Editing an antibody against an Amycolatopsis PE domain-containing protein

The target was a PE domain-containing protein from Amycolatopsis, possibly just one domain of it: MATGGADPAGSGFAMDAAGLTAVIRLWEDQLAQVVADGREIEEILAVFRAPGTDPASVEYAAAGADSLRTLREQNESMRRYVQDYLGRLRTARDRTVEADRANADLGRLR

The starting antibody Fv had a heavy chain (HC) and a light chain (LC), each numbered sequentially: VH: QVQLQESGGDLVKPGGSLRLSCAASGFTFSSYGMNWVRQAPGKGLEWLSSIGPYINFINYADSVKGRFTISRDNAKNSLYLQMNSLRAEDTAVYYCARGYGDGIDDLALDYWGQGTLVTVSS VL: QSALTQPPSASGSPGQSVTISCTGTSSDVGGMDDVSWYQQHPGKAPKLMIYEVSKRPSGVPDRFSGSKSGNTASLTVSGLQAEDEADYFCSSIDQWLNGVFGGGTKLTVL

This is the structural model for those sequences.
Amino acid sequence: MATGGADPAGSGFAMDAAGLTAVIRLWEDQLAQVVADGREIEEILAVFRAPGTDPASVEYAAAGADSLRTLREQNESMRRYVQDYLGRLRTARDRTVEADRANADLGRLR
Amino acid sequence: QVQLQESGGDLVKPGGSLRLSCAASGFTFSSYGMNWVRQAPGKGLEWLSSIGPYINFINYADSVKGRFTISRDNAKNSLYLQMNSLRAEDTAVYYCARGYGDGIDDLALDYWGQGTLVTVSS
Amino acid sequence: QSALTQPPSASGSPGQSVTISCTGTSSDVGGMDDVSWYQQHPGKAPKLMIYEVSKRPSGVPDRFSGSKSGNTASLTVSGLQAEDEADYFCSSIDQWLNGVFGGGTKLTVL
């Protein structure tokens, strides 16, 4: 069973709060991994150096640094995407919890 | 009632080690992220470390990474901070705090312990 | 140095309103969508007053309100009372999932 709030494709499915919590947990694992990858990219960039001072070594290092900067940008975009999607999932979960609480008010308080 | 109680604060010499504990009650401990936060005398709050309820999430402030280790024992409703290679600048009141909700990307700490004092001095 | 900047002090007379700012000072602190505010009286643990920019926990009076504009979050204390004299801290999560606190603001009631 799947519930949706907003999703990037614009479609969603109903899901209970427990199911949404499970999906949120999986995406939090993905967020943690994307962040760890981003830290590794930064560590590599901080120490990346040309192997020598000759023109070929300098050109090689420049190309490598450009590739690493591109990878950093892609990693940052992925992190933002994952965080945005988590926000949407949490909003959907909160709406589901609110609806369940309203239904439970008929006979019980906690 | 949600309760958090820190213990283990002491006077130690530089280079020493200390283990802090935080006993939790009044809530389902295993469902919440837990945090350590410290406050040096007369200073502001400094987040140190978080440990999530799921997905093996553990994170550390750069100031303590490699020296401090957060852990939890859900069977004992307890949070721990192992502190090694202590320095004078680690002198502070140490708080355990419960994360509100379940997000690893949201620092909202709704219940705090009373704090335990760690003094690092020659 | 903190990635969140607060004024070191603020003051107001009883019954007035005071606003305390919290500004993200590096790209590491993103959109400030998760800002929390804490009140701390001398010798006491901090108390959560606001979370997720503008939400109040149960038991926090509605004269405490939060908002944001751009990368600056604000805590407004209206109807200022003597007991509001305390230190106030903001917090957020940075892009590496590290917690960050602002430096704190001492609120004085005149």

All structures and outcomes here came from computational prediction, not measurement, and real binding may differ.

The first candidate made two edits to the starting template, HC Y54H in CDR-H2 and HC D102S in CDR-H3. Y54 had rested against target R25, and D102 had formed a salt bridge with target R93. The candidate scored about level with the template, which was kept. H54 stayed on R25 and added a hydrogen bond to target E28, while S102 gave up the bridge. A gain and a loss may have cancelled.

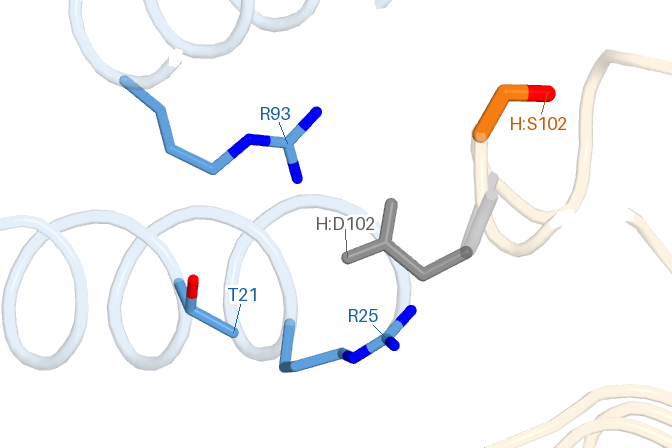
HC D102S near target T21, R25 and R93, with the old side chain gray, the new one orange and target residues blue. The close-ups each come from a single predicted structure, whose polar contacts are dashed; some don't hold up in repeat predictions, and the text doesn't count them.

Next came HC D105Y and, in CDR-L3, LC W96E. D105 had bridged to target R90, hydrogen-bonded to Q83 and touched L31, despite the like charge of E28 nearby. W96 had covered target G38, R39 and E42. This pair scored far below the template, and no reliable binding pose emerged. Removing a salt bridge while putting an acid near E42 could explain that, though neither edit was tested alone.

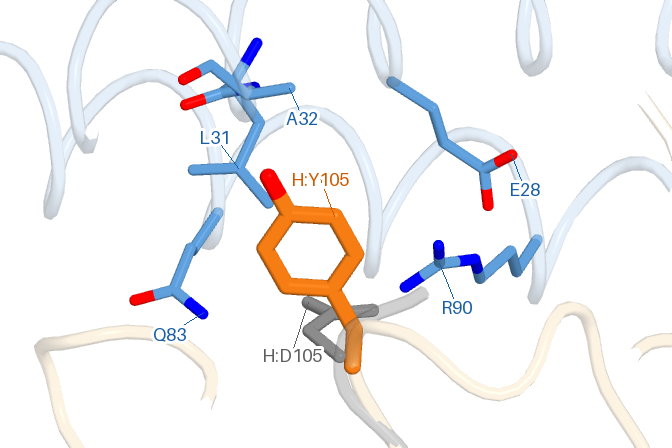
HC D105Y, laid onto the template's pose, with target E28, L31, A32, Q83 and R90.

The third candidate combined LC Q95R with LC W96F. Q95 had only grazed target V35 and R79, while W96 lay across G38, R39 and E42. The edits were expected to enhance affinity, and this became the template. R95 formed salt bridges with target E42 and E76 and lay against R79, though close to the positive R72. F96 packed against V35, R39 and E42, with a backbone hydrogen bond to R39. A long cation reaching two acids, beside a ring that preserved packing, plausibly suited this patch.

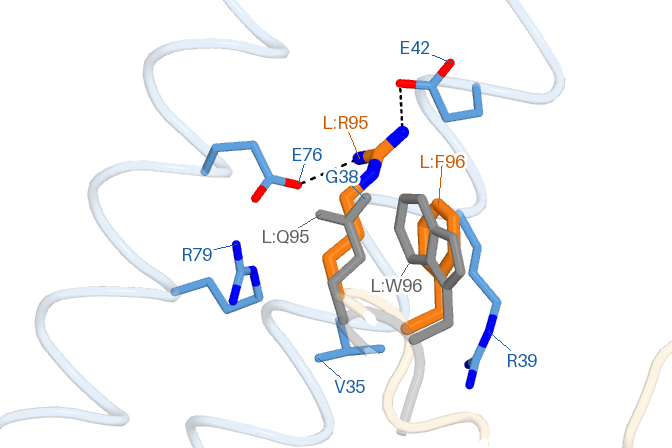
LC W96F and Q95R with target V35, G38, R39, E42, E76 and R79.

HC Y54D was then paired with HC Y100K in CDR-H3. Y54 had leaned on target R25, and Y100 had no lasting target contact. The result scored above the template and replaced it. D54 formed a salt bridge with R25, and HC D102 now packed and bridged there too. K100 made no stable contact. Two acids around one arginine offered a likely explanation, but an indirect contribution from K100 remained possible.

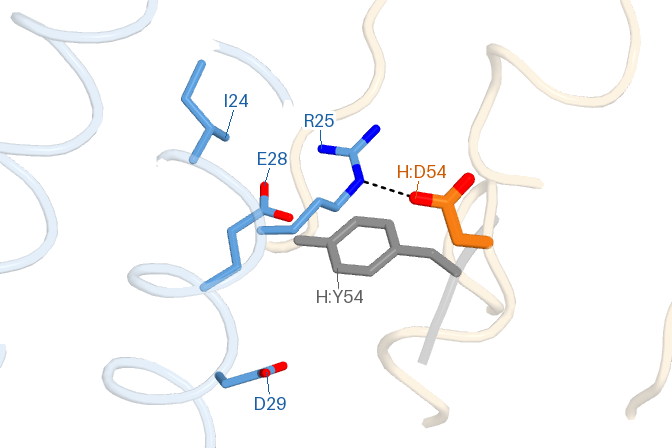
HC Y54D with target I24, R25, E28 and D29.

The fifth candidate carried HC I104H, in CDR-H3, and LC R95D. I104 had packed against target E28 and L31, with a backbone hydrogen bond to E28, and R95 had bridged to E42 and E76. A large drop in affinity was expected, and the model found no convincing pose. Aspartate would presumably repel the acids that arginine had attracted, and polar histidine may have been a poor partner for L31.

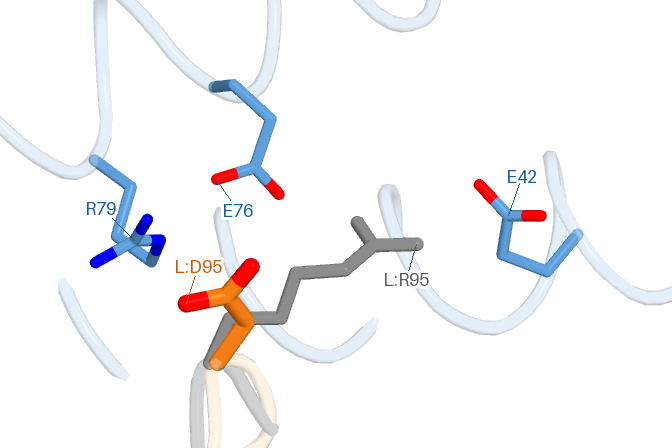
LC R95D, laid onto the template's pose, with target E42, E76 and R79.

HC G103F, in CDR-H3, came with LC R95P. G103 had just brushed target E28 and R90, whereas R95 held its two salt bridges. The candidate scored below the template. F103 gained packing against R90, but P95 retained only the contact with target R79, and HC I104 lost its hydrogen bond to E28. The added packing apparently could not make up for those losses.

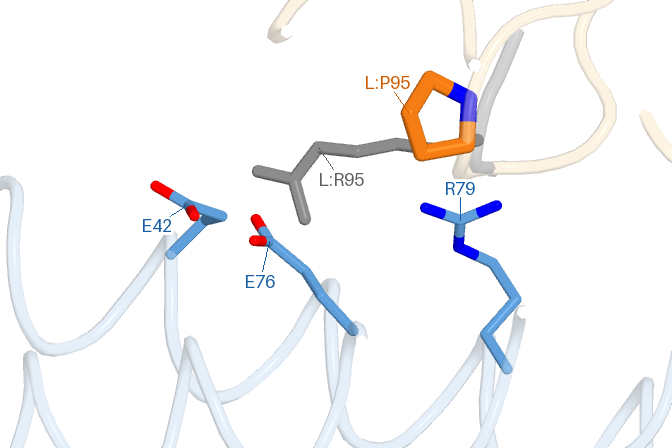
LC R95P with target E42, E76 and R79.

The seventh candidate introduced HC P53Y, in CDR-H2, and LC R95Y. P53 had scarcely reached target R25, while R95 spanned E42, E76 and R79. These edits were expected to reduce affinity sharply. Y53 settled against R25, but HC D102 lost its packing there and gained a bridge to R90, near the like charge of E28. Y95 kept only R79. The new HC ring may have crowded D102, while the LC ring supplied bulk without charge.

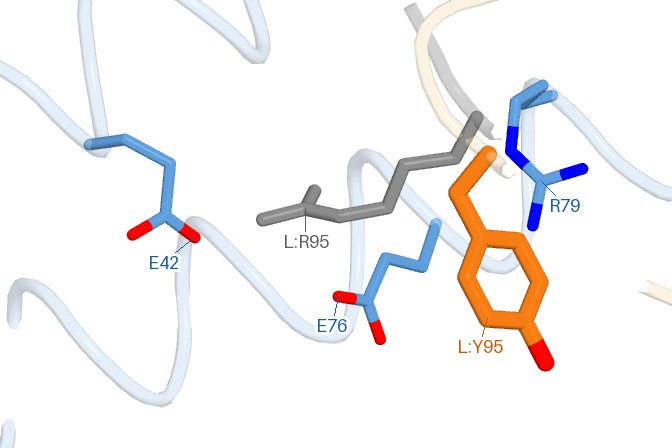
LC R95Y with target E42, E76 and R79.

Then came LC R95T and LC F96L, replacing the arginine that paired with target E42 and E76 and the ring that covered V35, R39 and E42. The score fell far below the template's. T95 packed only against R79, and L96 hardly met V35 and R39. Both smaller side chains seemed to lack the reach to hold this patch.

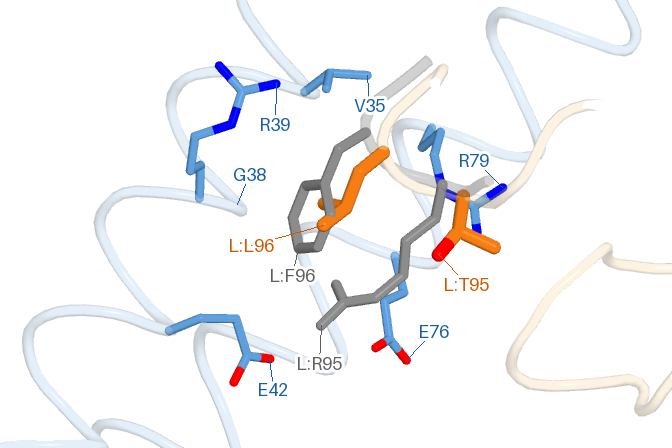
LC R95T and F96L with target V35, G38, R39, E42, E76 and R79.

The ninth candidate joined HC N56D, in CDR-H2, to HC D102T. N56 had hydrogen-bonded to target E28, and D102 had bridged to both R25 and R93. Affinity was expected to decline. D56 sat near the like charge of target D29, and T102 made only a backbone hydrogen bond to R25. Negative charge had in effect moved from a basic neighbourhood to an acidic one, probably at a cost in both.

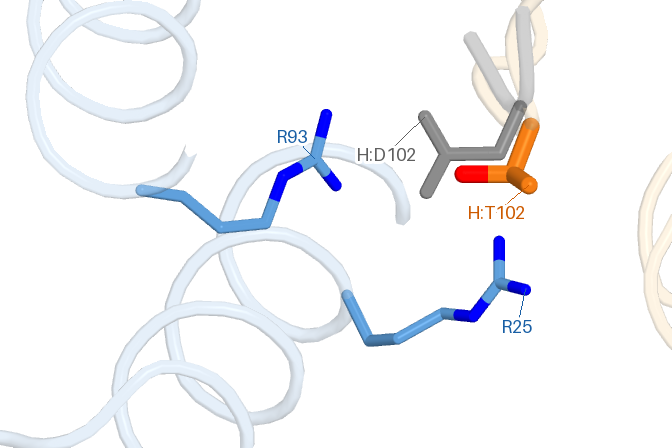
HC D102T with target R25 and R93.

HC D54N and HC D102N swapped two acids for amides. D54 had paired with target R25, and D102 with R25 and R93. This candidate scored below the template. N54 only skimmed R25 and D29, and N102 made slight contact with E28. Because asparagine is nearly the same size as aspartate, the result suggested that charge mattered at one or both positions.

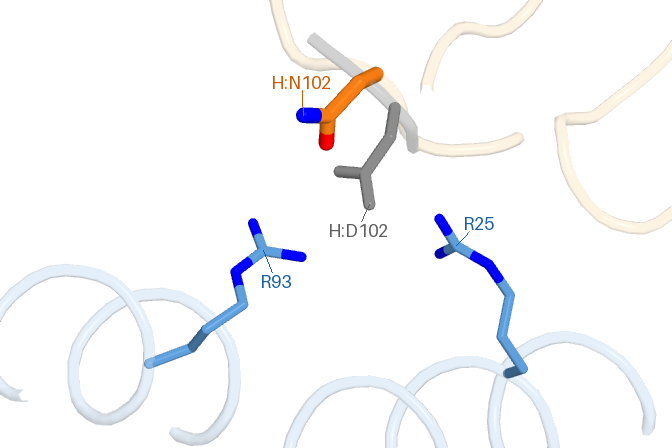
HC D102N with target R25 and R93.

The eleventh candidate tried HC N56E and HC D102E, again replacing the hydrogen-bond partner of target E28 and the acid shared by R25 and R93. The pair was expected to reduce affinity. E56 lay close to target D29, and E102 held R93 but let go of R25. HC I104 also lost its hold on E28. Repulsion at 56 likely contributed, and glutamate's extra length may have fitted less well between the arginines.

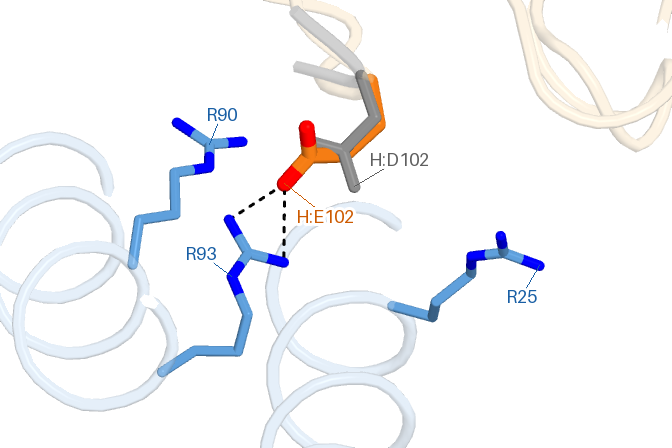
HC D102E with target R25, R90 and R93.

HC I104T and HC D105F altered neighbouring residues. I104 had rested on target E28 and L31, and D105 had engaged L31, Q83 and R90. The candidate scored far below the template, and the antibody shifted on the target. T104 moved onto T21 and I24, F105 made backbone hydrogen bonds to E28 and R90, and HC D102 lost both salt bridges. The original pair had probably helped keep CDR-H3 in register.

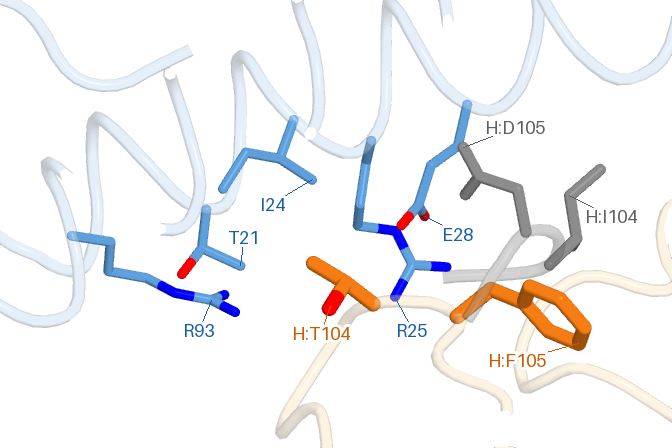
HC I104T and D105F, with the old binder laid onto the new pose, near target T21, I24, R25, E28 and R93.

The thirteenth candidate brought HC G103A and HC L109F, both in CDR-H3. G103 had made only glancing contact with target E28 and R90, and L109 had no consistent contact. It scored above the template and took its place. A103 packed against R90, while F109 found no steady partner on the target. The methyl group may have filled a small gap or steadied the loop, but the contacts could not reveal what F109 contributed.

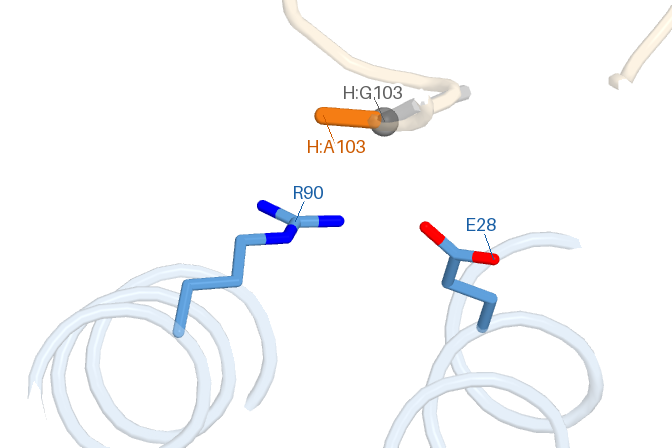
HC G103A with target E28 and R90.

HC F57I, in CDR-H2, was combined with HC I104R. F57 had packed against target A32, and I104 against E28 and L31. Expected affinity dropped steeply, with no dependable pose to inspect. Although arginine might have paired with E28, this spot seemed to prefer compact nonpolar packing, and losing the ring at 57 may have added to the cost.

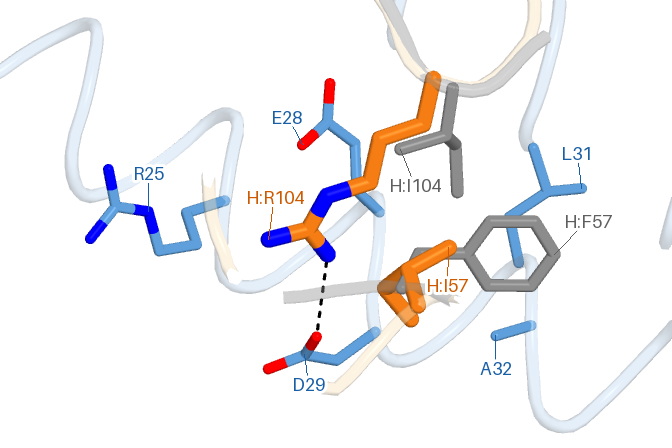
HC I104R and F57I with target R25, E28, D29, L31 and A32.

The fifteenth candidate paired the reversion HC A103G with LC F96L. A103 had touched target R90, and F96 had spread over V35, R39 and E42. It scored far below the template. G103 slipped back to marginal contact, L96 packed only against target G38, and LC R95 traded its packing on R79 for a backbone hydrogen bond. Both candidates with L96 had fared poorly, hinting that the ring mattered, though each carried another edit.

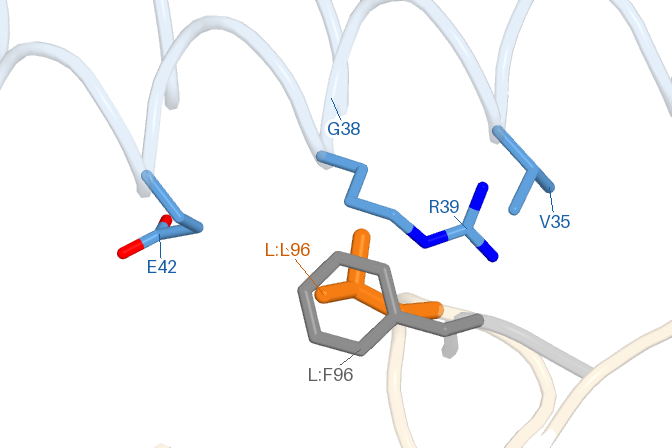
LC F96L with target V35, G38, R39 and E42.

The best design was therefore the thirteenth candidate, carrying HC Y54D, Y100K, G103A and L109F with LC Q95R and W96F. It scored far above the start, with a confidently predicted interface.

Its sequence was: VH: QVQLQESGGDLVKPGGSLRLSCAASGFTFSSYGMNWVRQAPGKGLEWLSSIGPDINFINYADSVKGRFTISRDNAKNSLYLQMNSLRAEDTAVYYCARGKGDAIDDLAFDYWGQGTLVTVSS VL: QSALTQPPSASGSPGQSVTISCTGTSSDVGGMDDVSWYQQHPGKAPKLMIYEVSKRPSGVPDRFSGSKSGNTASLTVSGLQAEDEADYFCSSIDRFLNGVFGGGTKLTVL

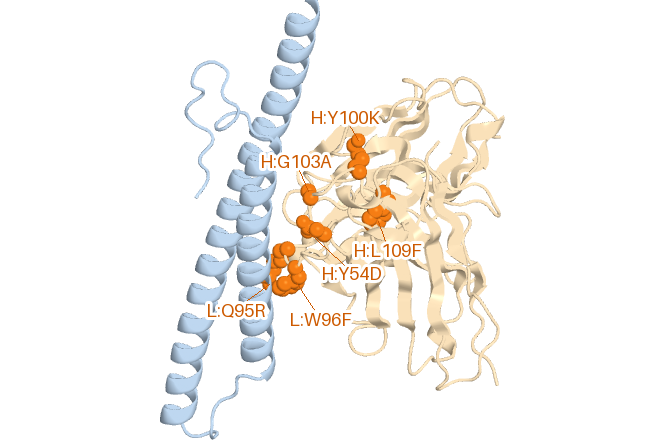
The final complex, with the target pale blue, the binder pale orange and side chains that differ from the start as orange spheres.

On this helical surface, the predictions favored matching charge patch by patch. That meant aspartates at HC 54, 102 and 105 for target R25, R93 and R90, and arginine at LC 95 for target E42 and E76. Neutral HC N56 supplied a hydrogen bond to target E28. For packing, they favored HC A103 against target R90, HC I104 against E28 and L31, and an aromatic LC F96 over V35, R39 and E42, with HC F57 retained on A32 and LC L97 on L31 and V35.

The predictions argued against acids at HC 56, polar or charged replacements at HC 104, aromatics at HC 105, leucine or glutamate at LC 96, and giving up the positive charge at LC 95. Since every candidate changed two residues, these preferences remained inferences from paired edits.